Researcher: The target is a STAS domain-containing protein from Desulfonatronovibrio.

Target sequence: MANFEVSSDSTKAVMNLQGNLNVEHASELHRMILETLQKHEVVQIDMSNVESVDLTFLQLVCALYKEAVRGGKRLIFEPIPHRIVKKAEKMGFTEEYTGGYFWKGDVDA

Starting binder: SEEEEEERRIRRPYEILKAKLAEIKRLVERGLFSPSNRIHRPLFEDAIESLIELAREAGSEKLPEIKEVREEFYRR

Here is the predicted structure of the unmutated complex.
């Protein structure tokens, strides 16, 4: 299940995602984040309350970064639980292996 | 050490390939991934392309397995 709250002015939104971000929610997540990107110059995704992610969500993040770049928007995922950063790195979801279309990894772990 | 770093560089694409391939196989087998879903299909194809590049980088013989997963996805 994915929920969000938006704290914004006309140029920046913060979306607080919660729960399990997976294949069952991919279409809804894509729509919600893309719509927020269309309304704001900067969208920050707060993942502090996310319980789990799967491959589908991680591929979605990559796609959303590409869409943000195409639209001249900034997408930022911060904060991200350490365990999720590590899961992403294990499957090659890093800035290096995605050609720059992913969040920066955990440099201290 | 320089030797440890080189070993990690050689082994890393193979470990990523194994992890990513296992996960995509699981998702396809669960039947939640659909080729008719406008969001699923491009996400799946991006994952497959990444797996192919990883297999080439690792010098791995996993290409037939990756193709089989792709075929199974589109059979649904």
């Amino acid at each position: 299940m994915a929920n969000f709250e938006v704290s914004s002015d006309s140029t920046k939104a913060v979306m607080n995602l919660q729960g399990n971000l997976n294949v069952e929610h991919a279409s809804e997540l894509h729509r919600m984040i893309l719509e927020t990107l269309q309304k704001h110059e900067v969208v920050q995704i707060d993942m502090s309350n996310v319980e789990s992610v799967d491959l589908t969500f991680l591929q979605l993040v990559c796609a959303l970064y590409k869409e943000a770049v195409r639209g001249g928007k900034r997408l930022i995922f911060e904060p991200i639980p350490h365990r999720i950063v590590k899961k992403a790195e294990k499957m090659g979801f890093t800035e290096e292996y995605t050609g720059g279309y992913f969040w920066k990894g955990d440099v201290d772990a | 050490s320089e030797e440890e770093e080189e070993e990690r560089r050689i082994r890393r694409p193979y470990e990523i390939l194994k992890a990513k391939l296992a996960e995509i196989k699981r998702l396809v087998e669960r039947g939640l991934f659909s080729p008719s879903n406008r969001i699923h299909r491009p996400l799946f194809e991006d994952a497959i392309e990444s797996l192919i590049e990883l297999a080439r980088e690792a010098g791995s013989e996993k290409l037939p397995e990756i193709k089989e997963v792709r075929e199974e996805f589109y059979r649904r």

Modeller: Every structure and change in binding here is predicted, not measured.

Researcher: Is the binder swap I39V expected to enhance or reduce affinity?

Modeller: It is expected to enhance it. In the binder's second helix, isoleucine rests against target S27 and H30. Valine keeps both and adds A26, so the shorter nonpolar branch may fit more snugly. Binder K20 also gains contact with target M91, and binder H40 hydrogen-bonds to the backbone of target V23. This candidate becomes the baseline.

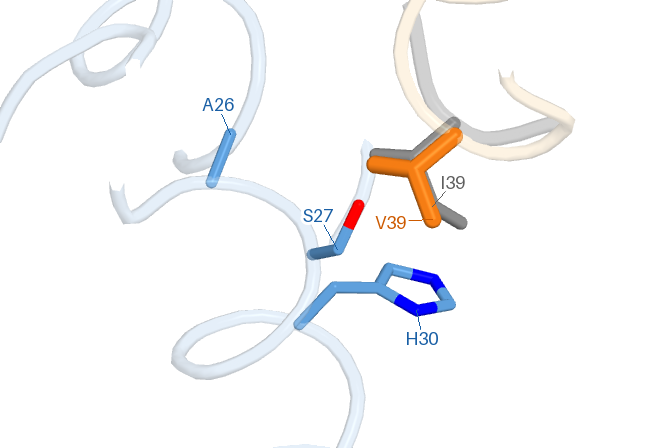
I39V beside target A26, S27 and H30, with the old side chain gray, the new one orange and target residues blue. Dashes in these pictures mark polar contacts in a single prediction; the text goes by what most predictions agree on, which may be fewer bonds.

Researcher: What's the likely effect of R12K, in the first helix?

Modeller: Likely no real change. Arginine and lysine are both long and positively charged, and either lies against target Y97. Binder K20 loses contact with target M91, at no evident cost. The baseline keeps R12.

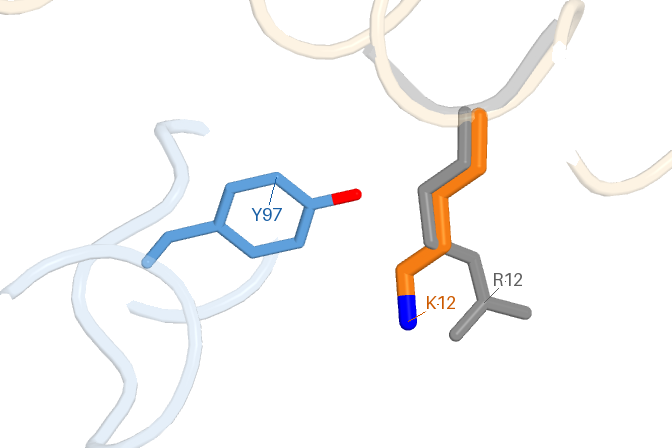
R12K beside target Y97.

Researcher: Weaker or stronger: the binder with F33Y, in the loop between the helices?

Modeller: Much weaker, by prediction. Phenylalanine touches target V23. Tyrosine does too, and adds hydrogen bonds to target T56 and Q59, while others appear elsewhere. The contacts alone don't explain the loss, though burying a hydroxyl may cost more in shed water than its bonds repay. F33 stays.

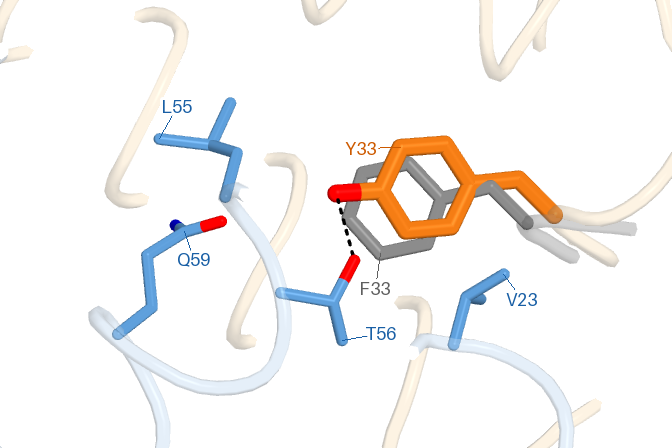
F33Y among target V23, L55, T56 and Q59.

Researcher: My claim is that the A47I candidate and the baseline bind about equally. True or false?

Modeller: False; the candidate is predicted to bind better. From the second helix, alanine reaches only target Q59. Isoleucine also reaches L55, plausibly filling space beside that hydrophobic side chain. Binder L27 gives up its contact with target L55, while binder A19 gains target M91. The baseline now carries I39V and A47I.

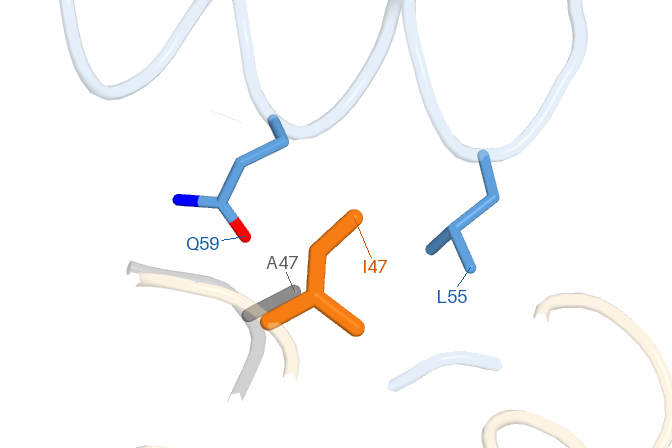
A47I beside target L55 and Q59.

Researcher: Should we expect L32I to raise or lower affinity?

Modeller: Neither is expected. Leucine in this loop position touches target V23, and isoleucine touches both V23 and E24. The rearranged branch brings no apparent benefit, so L32 remains.

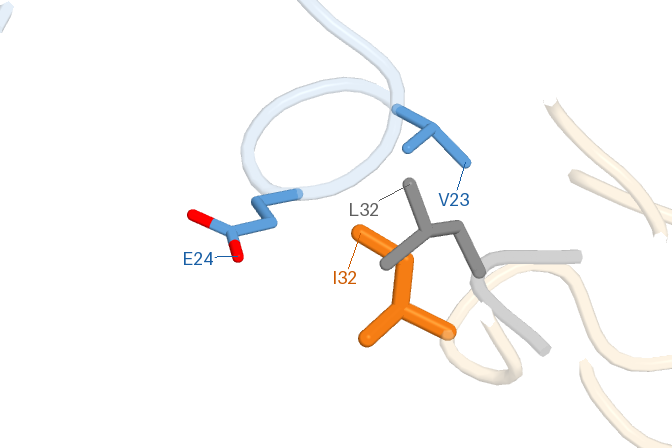
L32I beside target V23 and E24.

Researcher: What is I47R likely to do?

Modeller: It likely causes a large loss in binding. Isoleucine sits against target L55 and Q59, but with arginine the prediction finds no reliable bound arrangement, so its contacts can't be described. A long, charged side chain presumably suits that largely nonpolar space poorly. We keep I47.

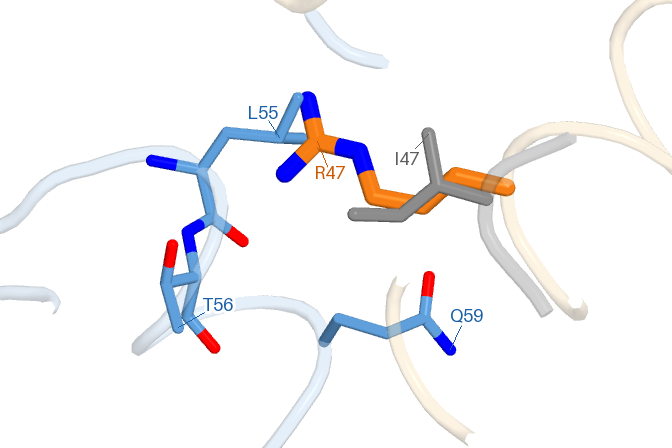
I47R, with the variant laid onto the earlier design's pose, near target L55, T56 and Q59.

Researcher: Is the binder weaker or stronger with E57D?

Modeller: Neither, as modelled. This glutamate in the second helix only grazes target Y97, and the shorter aspartate makes no lasting contact. Binder L54 also slips off that tyrosine, suggesting that this edge of the interface contributes little. The baseline is unchanged.

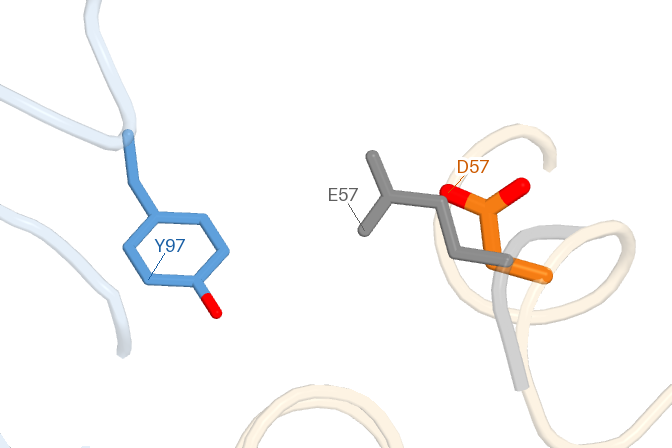
E57D near target Y97.

Researcher: True or false: the F33V candidate binds about as well as the baseline?

Modeller: True, by prediction. Phenylalanine in the current baseline rests on target V23 and T56, which valine only brushes. Binder L32 loses target V23, and binder A19 loses target M91. Even so, a small nonpolar group seems to suffice here. With nothing gained, F33 stays.

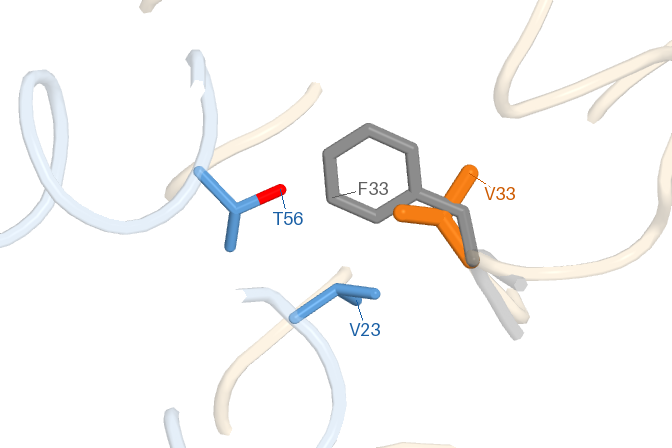
F33V beside target V23 and T56.

Researcher: Is D46I expected to enhance affinity or reduce it?

Modeller: It is expected to reduce it sharply. Aspartate, in the second helix, lies against target Q59. Isoleucine meets target H30 and A63 instead, and over in the first helix, binder A19 loses target K90 and M91. The hydrophobic replacement may draw the binder into a less favorable position. D46 is retained.

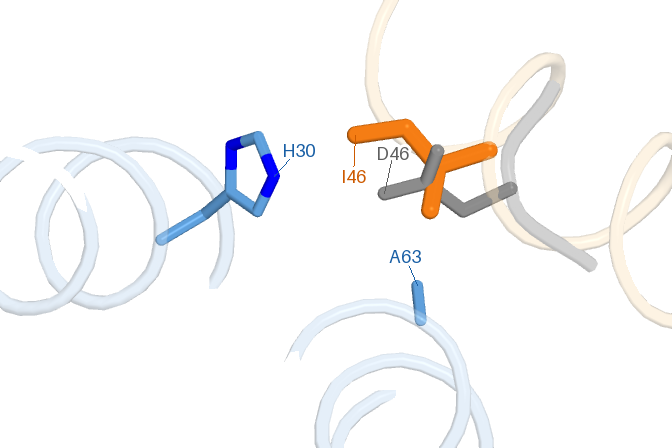
D46I, with the old binder laid onto the new pose, beside target H30 and A63.

Researcher: What's the likely effect of K20A?

Modeller: Likely a large loss in binding. From the first helix, lysine runs along target L55, M91 and F93 and hydrogen-bonds to the M91 backbone. Its carbon chain suits those hydrophobic residues, while its tip supplies the polar bond. Alanine hardly reaches L55 and M91. Binder E23 gains a salt bridge to target K87 and a hydrogen bond to the backbone of target L55, but these apparently cannot compensate. K20 stays.

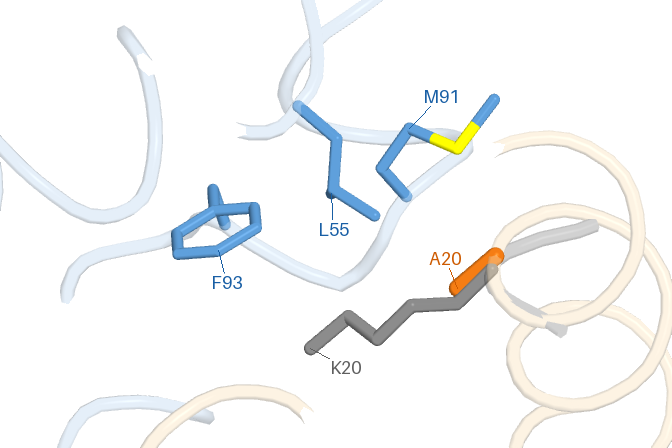
K20A beside target L55, M91 and F93.

Researcher: Weaker or stronger with P13W?

Modeller: Neither, in the prediction. Proline in the first helix only skims target Y97, and tryptophan does no more despite its large ring. The added bulk seems to find nothing to grip. Binder A19 and L54 lose target M91 and Y97, respectively, without evident harm. The baseline keeps proline.

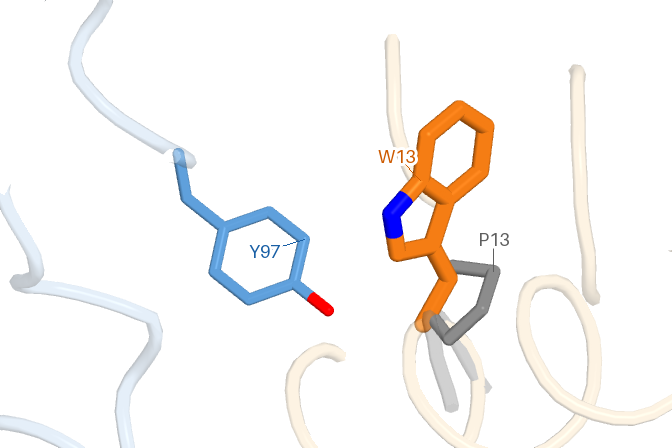
P13W near target Y97.

Researcher: Suppose I claim that V39S leaves binding about the same. True or false?

Modeller: False; the candidate is predicted to bind far worse. Valine's packing against target S27 and H30 gives way to a hydrogen bond from serine to S27. Meanwhile, binder N37 loses its own bond to S27, and binder I24 loses target L55. Set beside isoleucine and valine, serine suggests that this site wants compact nonpolar bulk even though its neighbors are polar. V39 remains.

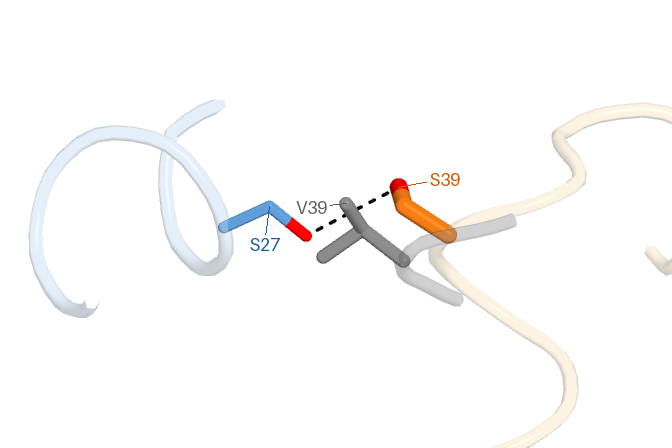
V39S, with the old binder laid onto the new pose, beside target S27.

Researcher: Is L54I expected to help or hurt affinity?

Modeller: It is expected to do neither. Leucine in the second helix touches target Y97, whereas isoleucine has no consistent partner, and binder A19 loses target M91. As with E57D, the contact between position 54 and the tyrosine looks dispensable. The baseline stands.

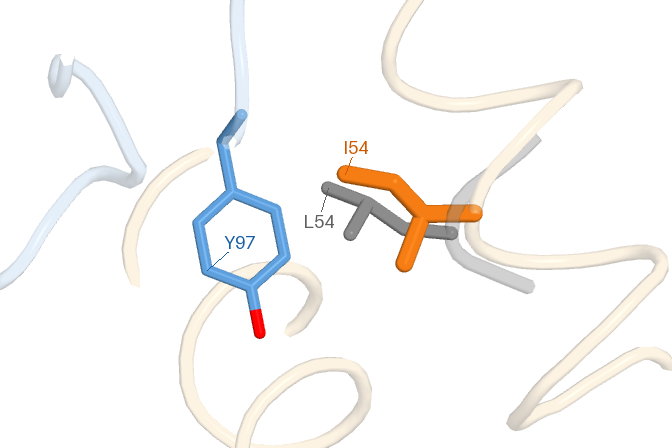
L54I near target Y97.

Researcher: What would F33N probably do?

Modeller: It would probably weaken binding greatly. Phenylalanine's contacts with target V23 and T56 vanish, and asparagine forms no stable replacement. Binder L27 picks up target D54, while binder L54 loses target Y97. Since valine is tolerated and tyrosine is not, added polarity seems a likelier culprit than lost size. We keep F33.

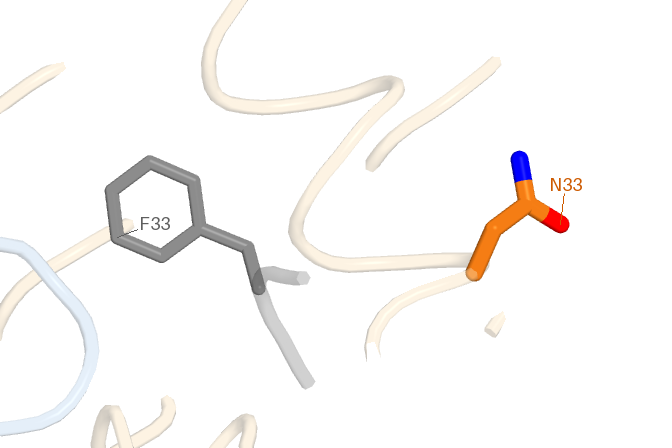
F33N, with the old binder laid onto the new pose and no target residue close enough to be drawn.

Researcher: Does L32A make the binder weaker or stronger?

Modeller: Neither, as computed. Alanine still touches target V23, as leucine does. Together with L32I, this suggests that the loop position needs little side-chain bulk. L32 stays in the baseline.

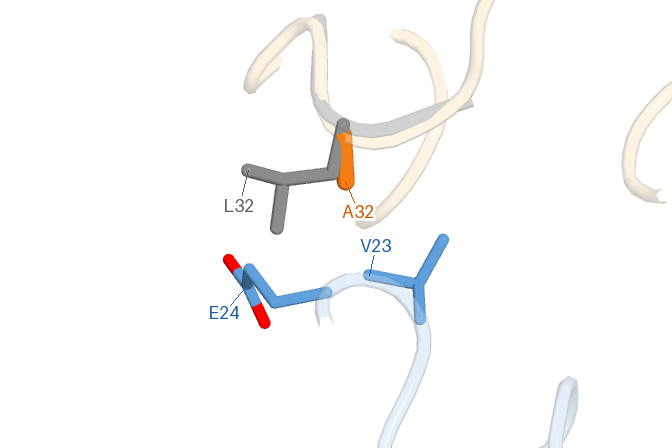
L32A near target V23 and E24.

Researcher: The I24Q candidate and the baseline bind about equally: true or false?

Modeller: False; predicted binding is far weaker. Isoleucine in the first helix presses on target L55, whereas glutamine hydrogen-bonds to target Q59 instead. Binder A19 loses target K90 and M91, and binder K20 stops packing against M91. New polar links, including a salt bridge from binder D46 to target K66, seem a poor trade for that packing. I24 is retained.

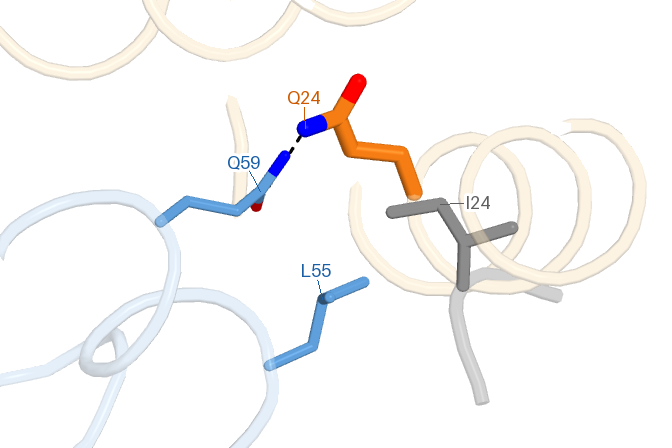
I24Q beside target L55 and Q59.

Researcher: Is I24W expected to enhance or reduce affinity?

Modeller: A large reduction is expected. Isoleucine's contact with target L55 has no counterpart to examine, because the tryptophan candidate settles into no trustworthy pose. The ring may simply be too big. With the glutamine result, that points to a need for both nonpolar character and moderate size. I24 stays.

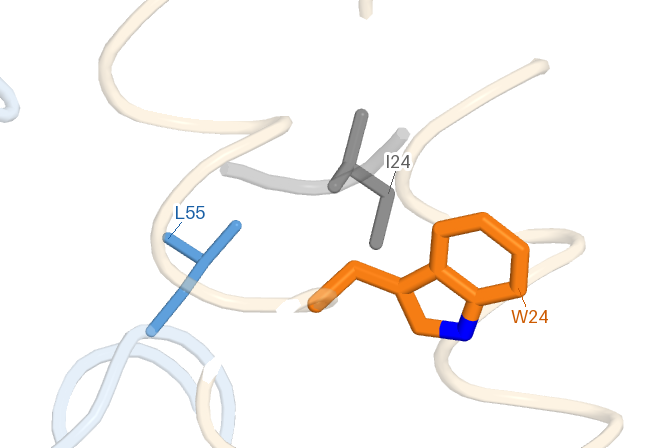
I24W, with the variant laid onto the earlier design's pose, near target L55.

Researcher: What's the likely effect of I47D?

Modeller: Likely a large loss in binding. Aspartate touches target L55 and Q59 just as isoleucine does, so the contact partners don't account for it. The probable cost is burying a charge beside a leucine. Arginine also fares badly, while isoleucine improves on alanine, consistent with a hydrophobic site. I47 stays.

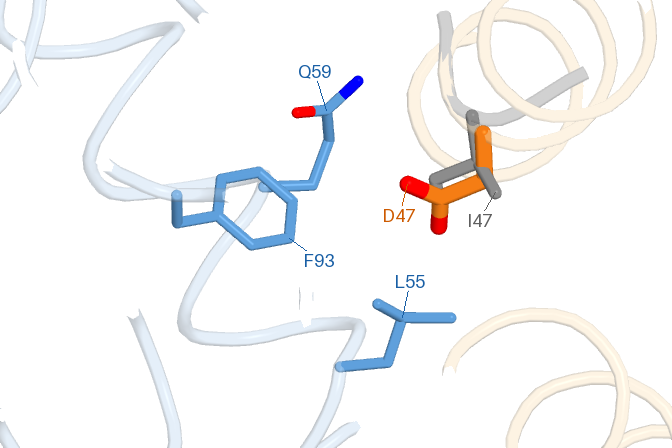
I47D beside target L55, Q59 and F93.

Researcher: Which design is best overall?

Modeller: The one carrying I39V and A47I. It is predicted to bind far better than the starting binder, and its modelled interface is a confident one.

Final binder: SEEEEEERRIRRPYEILKAKLAEIKRLVERGLFSPSNRVHRPLFEDIIESLIELAREAGSEKLPEIKEVREEFYRR

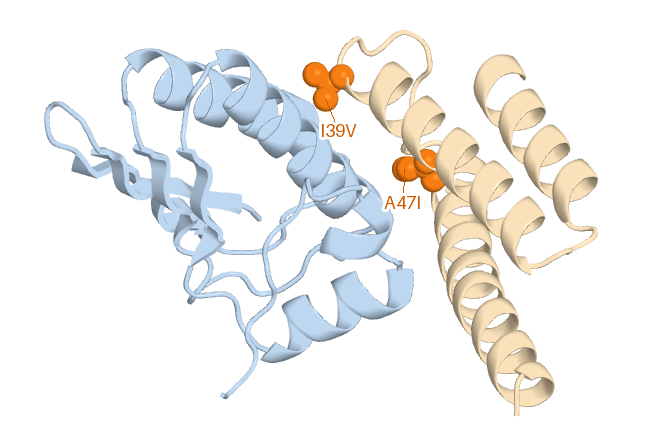
The whole final complex, with the target pale blue, the binder pale orange and the side chains that differ from the start as orange spheres.

Researcher: What does this target want from a binder?

Modeller: The predictions favor close nonpolar packing around target L55. That means medium-sized hydrophobic side chains, here isoleucines, at binder positions 24 and 47. They also favor lysine at binder position 20, long enough to cover target L55, M91 and F93 and bond to the M91 backbone. At binder position 39, a compact valine suits target S27 and H30. Binder position 33, by target V23 and T56, prefers a nonpolar group, either phenylalanine or valine, and position 46 does better with aspartate than isoleucine beside target Q59.

Binder positions 12, 13, 32, 54 and 57 tolerate the swaps tried, with no predicted gain. The predictions argue against charge at 47, great bulk at 24, cutting 20 back to alanine, and polar replacements at 24, 33 or 39, even ones that form new hydrogen bonds.